User: Which surface of the target does this minibinder cover? The target is a PD(D/E)XK endonuclease domain-containing protein from Alphaproteobacteria.

Target sequence: MTRDEVIASAATAIFGKPLVTNVYRSVIVEAIIAGALTDWTWCSADYAEHDFINADGMRLEVKQSAMKQTWVTKGEPKPSWDIAPRKQVWRDDRWVDAPGRNADIYVLALHAVINDTADHREPSQWSFFVIPAYRLPASKRLSLPAAKLLVEPVAIDELPRAVGEAVAQASAAERFTWKPGDLQVTMR

Starting binder: LGDRPPTPAERVILEAQLRAVQATIASLNAQIRATPDGDEERLEELQYEHIAAVQIQPELFAALLR

Reply: Its two helices cover the target's stretch from Tyr134 to Ser143, a nonpolar patch of Ala146, Leu149 and Leu150, and the area around Phe176. Residues numbered up to 66 here are the binder's, and higher ones the target's. All structures and binding outcomes are computed, not measured.

User: What happens with asparagine 29 to tyrosine, aspartate 37 to tryptophan and isoleucine 51 to threonine?

Reply: This step brings a large predicted loss. Originally, Asn29 hydrogen-bonds to the Ala138 backbone, Asp37 forms a salt bridge with Lys140, and Ile51 sits on the nonpolar patch. The variant cannot be placed reliably, so no single mutation can be blamed.

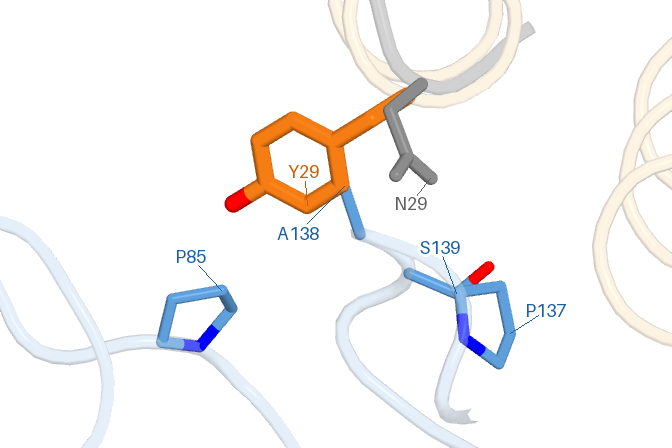
Asparagine 29 to tyrosine, overlaid on the earlier pose near Pro137, Ala138 and Ser139, with the old side chain gray, the new orange and the target's residues blue. These views use one predicted model apiece and draw its polar contacts as dashes; only those that persist from model to model count as bonds in the text.

User: And histidine 50 to phenylalanine with isoleucine 51 to lysine?

Reply: Predicted binding is greatly reduced. His50 lay against Leu136 and Pro137, but the binder now sits differently and neither new residue holds a contact. Lysine's charge probably suits the nonpolar patch poorly.

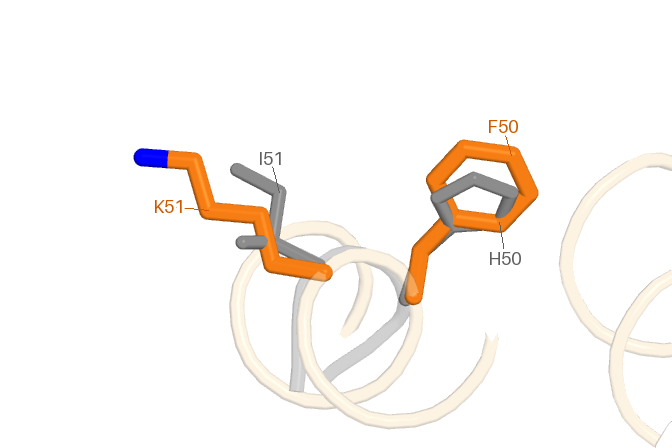
Isoleucine 51 to lysine and histidine 50 to phenylalanine, with the old binder overlaid on the new pose.

User: What about isoleucine 32 to leucine, tyrosine 48 to methionine and leucine 65 to glutamine?

Reply: That is expected to be a weaker binder. Residue 32 trades Ser139 for Pro137, residue 48 adds Ala146 to Leu149, and residue 65 stays on Phe176. Polar glutamine may be a poorer partner for that ring. The starting design stands.

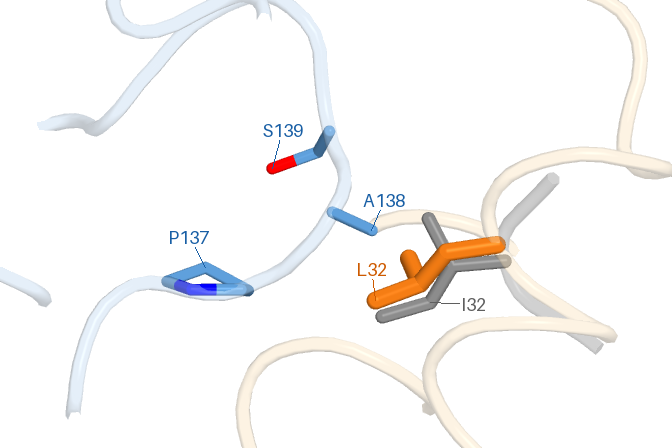
Isoleucine 32 to leucine beside Pro137, Ala138 and Ser139.

User: Valine 12 to alanine and glutamine 47 to aspartate?

Reply: A predicted gain, making this the best design so far. Neither residue at 12 steadily touches the target. Asp47, on the second helix, retains glutamine's contact with Pro137 and hydrogen bond to Ser139 but loses the bond to the Arg141 backbone. These contacts don't explain the gain.

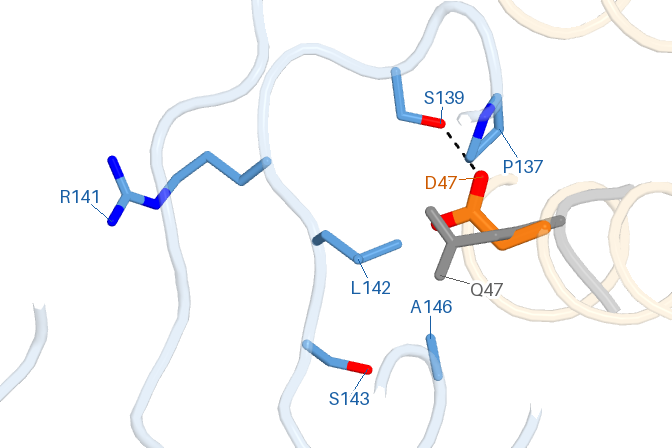
Glutamine 47 to aspartate near Pro137, Ser139 and Arg141.

User: From there, leucine 18 to histidine, aspartate 37 to glutamate and leucine 64 to alanine?

Reply: The variant is predicted to bind much more weakly. Residues 18 and 64 still touch Phe176 and the Lys140 salt bridge survives, but the binder shifts, taking Gln57 and Phe61 off Tyr134. Replacing both leucines plausibly weakens the nonpolar cover over Phe176.

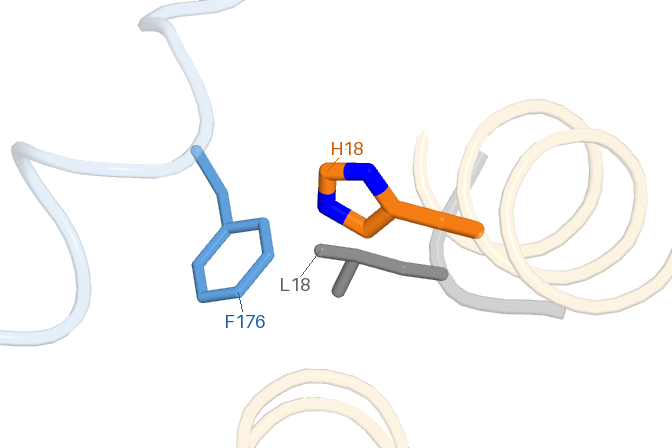
Leucine 18 to histidine beside Phe176.

User: How about asparagine 29 to threonine and leucine 65 to valine?

Reply: Predicted binding is reduced. Val65 keeps Phe176 and adds Arg175, but Thr29 only grazes Ala138. Its lost backbone hydrogen bond may be the cost.

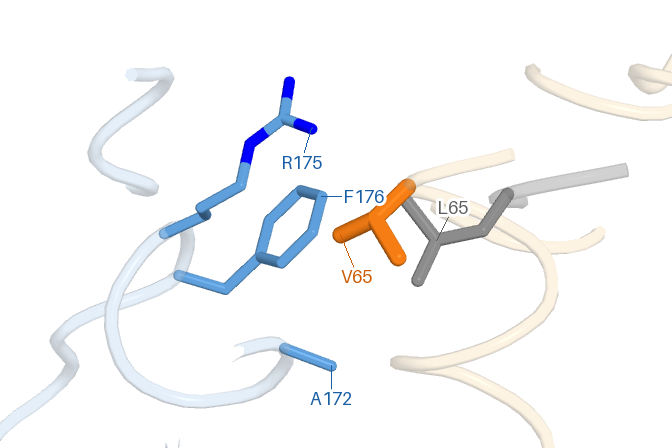
Leucine 65 to valine near Ala172, Arg175 and Phe176.

User: Asparagine 29 to phenylalanine, isoleucine 51 to threonine and glutamine 57 to aspartate?

Reply: Together they give a large predicted loss. The binder adopts another pose, with Phe29 on Ser139 instead of bonding to Ala138, and residue 57 off Tyr134. Thr51 still meets the patch, though it offers less nonpolar surface than isoleucine.

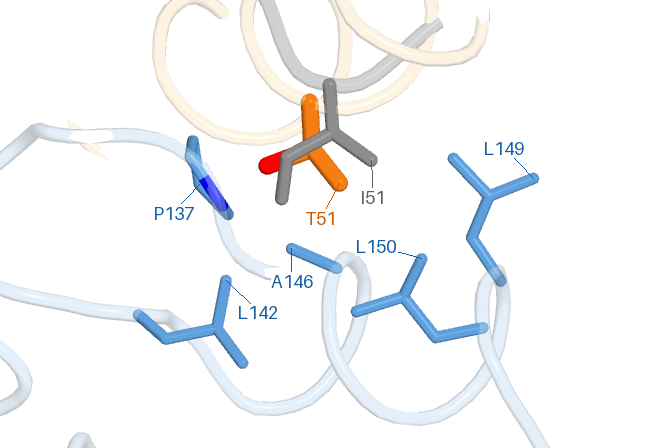
Isoleucine 51 to threonine near Ala146, Leu149 and Leu150, with the old binder overlaid on the new pose.

User: What do glutamine 22 to isoleucine, tyrosine 48 to isoleucine and leucine 65 to tyrosine do?

Reply: Predicted binding is improved, and this becomes the best design so far. Ile22 rests on Phe176, which glutamine by now only brushed. Ile48 keeps Leu149 and gives up Ala146. Tyr65 swaps leucine's packing on Phe176 for a hydrogen bond to its backbone, and lies against Ala172 and Arg175.

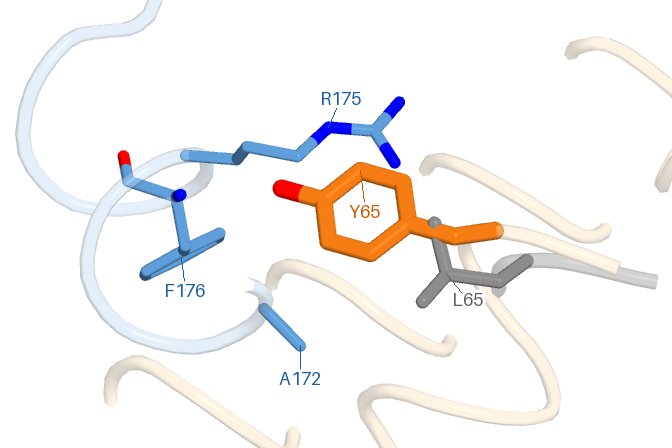
Leucine 65 to tyrosine near Ala172, Arg175 and Phe176.

User: Suppose two go back: isoleucine 22 to glutamine and tyrosine 65 to leucine?

Reply: Predicted binding is essentially unchanged, so the best design so far stays. Gln22 hardly reaches Phe176, and Leu65 packs there without the hydrogen bond. This points to Ile48 as the source of the previous gain, perhaps because it fits Leu149 more neatly.

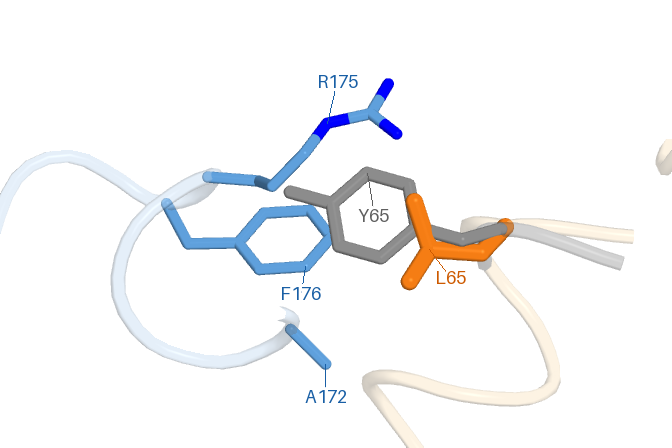
Tyrosine 65 to leucine near Ala172, Arg175 and Phe176.

User: And proline 58 to aspartate with tyrosine 65 to leucine?

Reply: This is expected to be a stronger binder, and both mutations carry forward. Pro58 touched Gln169, whereas Asp58 packs against and hydrogen-bonds to Tyr134 and forms a salt bridge with Arg135. Leu65 returns to packing on Phe176, while Ile22 loses that contact. The new charge pair probably helps, as may removing a proline from a helix.

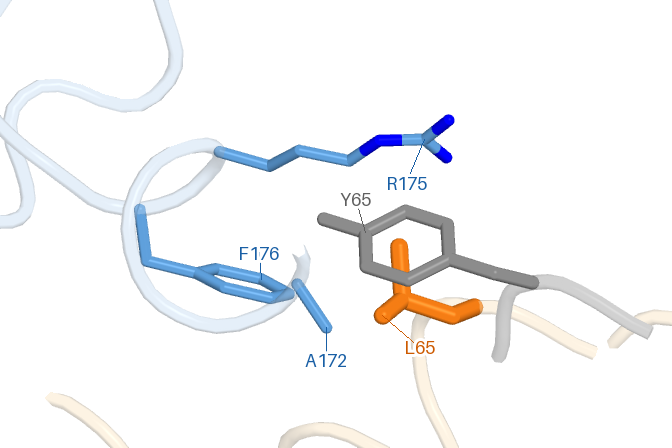
Tyrosine 65 to leucine beside Ala172, Arg175 and Phe176.

User: Leucine 18 to methionine, histidine 50 to tyrosine and isoleucine 51 to tyrosine?

Reply: Predicted binding is sharply reduced. Met18 keeps Phe176, Tyr50 gains hydrogen bonds to the Arg135 and Leu136 backbone, and Tyr51 stays on the patch. Yet the binder shifts, separating Glu44 from Ser143 and Asp47 from Pro137. The added bulk may displace the helix.

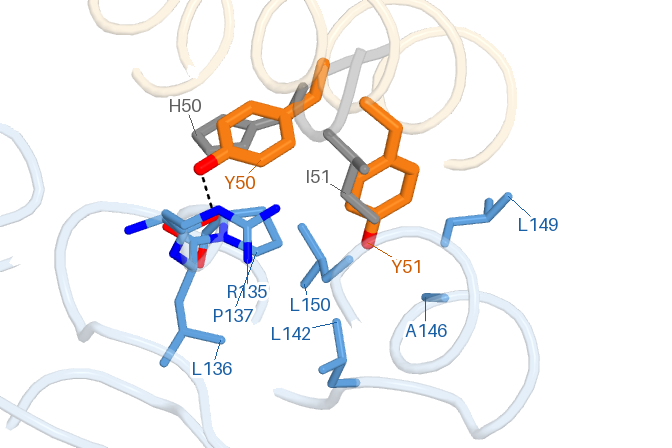
Isoleucine 51 and histidine 50, each to tyrosine, near Arg135, Pro137 and Leu149.

User: What about leucine 18 to alanine, serine 27 to threonine and aspartate 47 to glutamate?

Reply: The result is a predicted loss. Ala18 no longer reaches Phe176, residue 27 stays clear of the target, and Glu47 keeps aspartate's contacts. Elsewhere, Glu44 loses Ser143 and Ile48 loses Leu149. Either the shortening at 18 or the lengthening at 47 could be responsible.

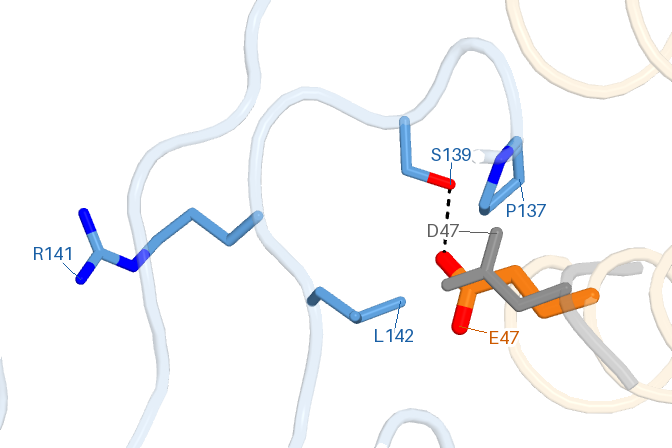
Aspartate 47 to glutamate near Pro137, Ser139 and Arg141.

User: Histidine 50 to phenylalanine and glutamine 55 to phenylalanine?

Reply: Predicted binding is about the same, and neither is kept. Phe50 extends from Pro137 to Arg135 and Leu136, while Phe55 exchanges a hydrogen bond to Arg135 for packing on Leu149 and Leu150. Since Phe50 is tolerated here, Lys51 is the likelier cause of their earlier joint loss.

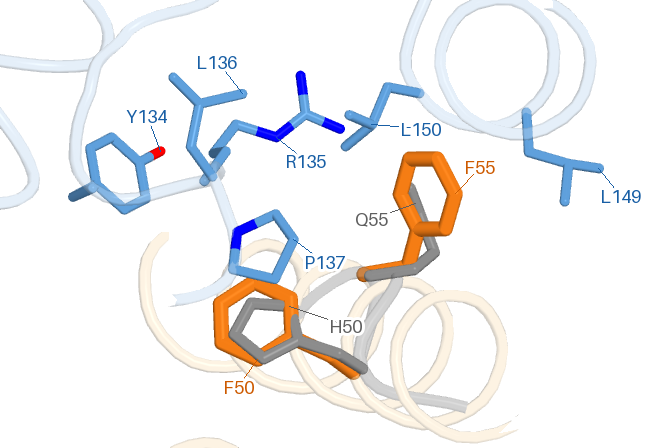
Histidine 50 and glutamine 55, each to phenylalanine, near Arg135, Pro137, Leu149 and Leu150.

User: Aspartate 58 to glutamate and phenylalanine 61 to threonine?

Reply: That design is predicted to bind far more weakly. Glu58 preserves aspartate's interactions, but Thr61 touches only Phe176, where the ring also spanned Tyr134 and Ala173. The missing ring is the likelier cause.

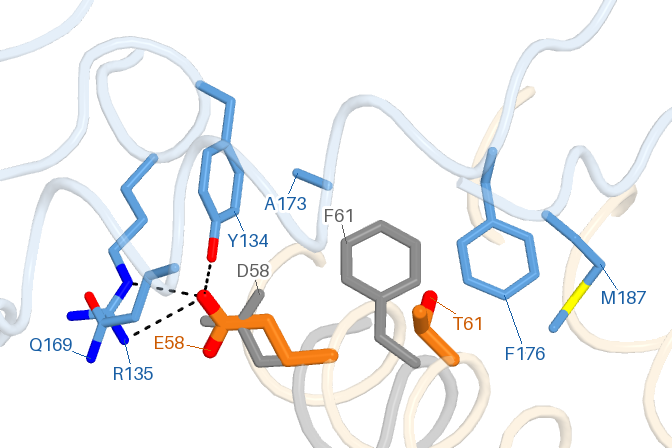
Aspartate 58 to glutamate and phenylalanine 61 to threonine near Tyr134, Arg135, Ala173 and Phe176.

User: Isoleucine 51 to arginine and glutamine 57 to isoleucine?

Reply: The predicted loss is large, and no reliable pose emerges. Gln57 was only skimming Tyr134, so suspicion falls on placing a long, charged side chain where Ile51 met the nonpolar patch.

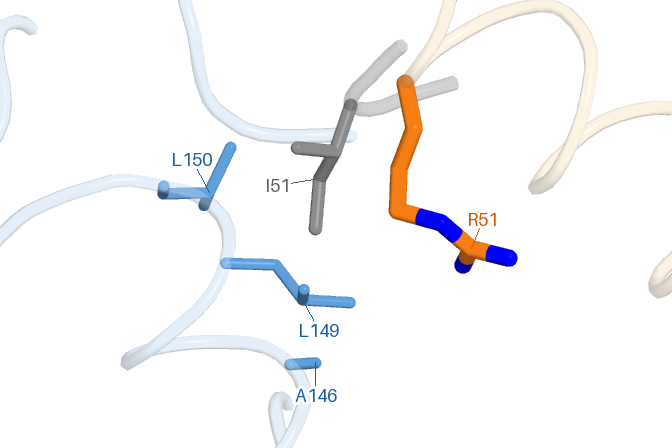
Isoleucine 51 to arginine near Ala146, Leu149 and Leu150.

User: And arginine 33 to methionine with phenylalanine 61 to leucine?

Reply: It is expected to be a weaker binder. Met33 touches Ala138 as arginine did. Leu61 holds Ala173 and Phe176 but misses Tyr134, again suggesting that the ring's reach matters.

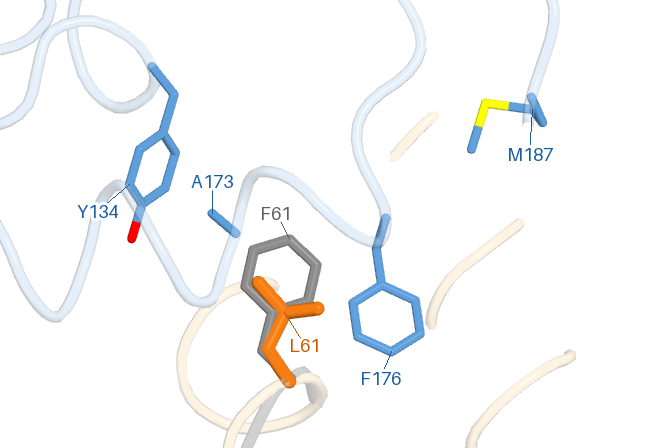
Phenylalanine 61 to leucine near Tyr134, Ala173 and Phe176.

User: Which design comes out best, and what does this target want?

Reply: The best carries valine 12 to alanine, glutamine 22 to isoleucine, glutamine 47 to aspartate, tyrosine 48 to isoleucine and proline 58 to aspartate. It is predicted to bind much more tightly than the start, with a confidently modelled interface.

Final binder: LGDRPPTPAERAILEAQLRAVIATIASLNAQIRATPDGDEERLEELDIEHIAAVQIQDELFAALLR

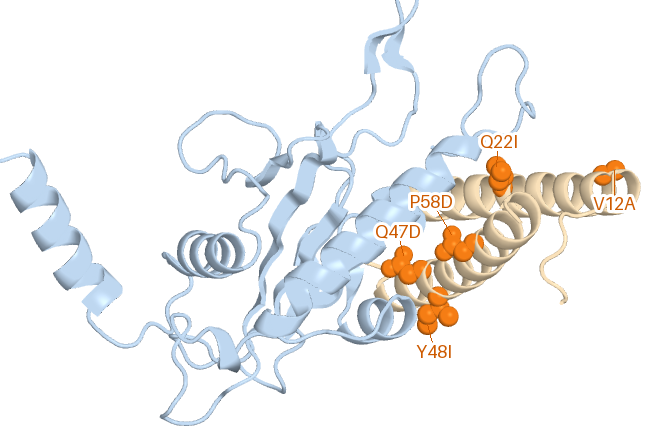
The final complex, with the target pale blue, the binder pale orange and side chains that differ from the start as orange spheres.

Reply: Since mutations come in groups, individual roles are inferred. The predictions favor isoleucines at 48 and 51 on the patch around Leu149, an aromatic ring at 61 spanning Tyr134 to Phe176, and leucines at 18, 64 and 65 around Phe176. Among polar contacts, they favor Asn29 at the Ala138 backbone, Asp37 with Lys140, Asp47 with Ser139, and Asp58 with Tyr134 and Arg135. Positions 22, 50 and 55 appear more forgiving. The predictions argue against charged, polar or bulky replacements at 51, smaller side chains at 61, and giving up Asn29 or Leu18.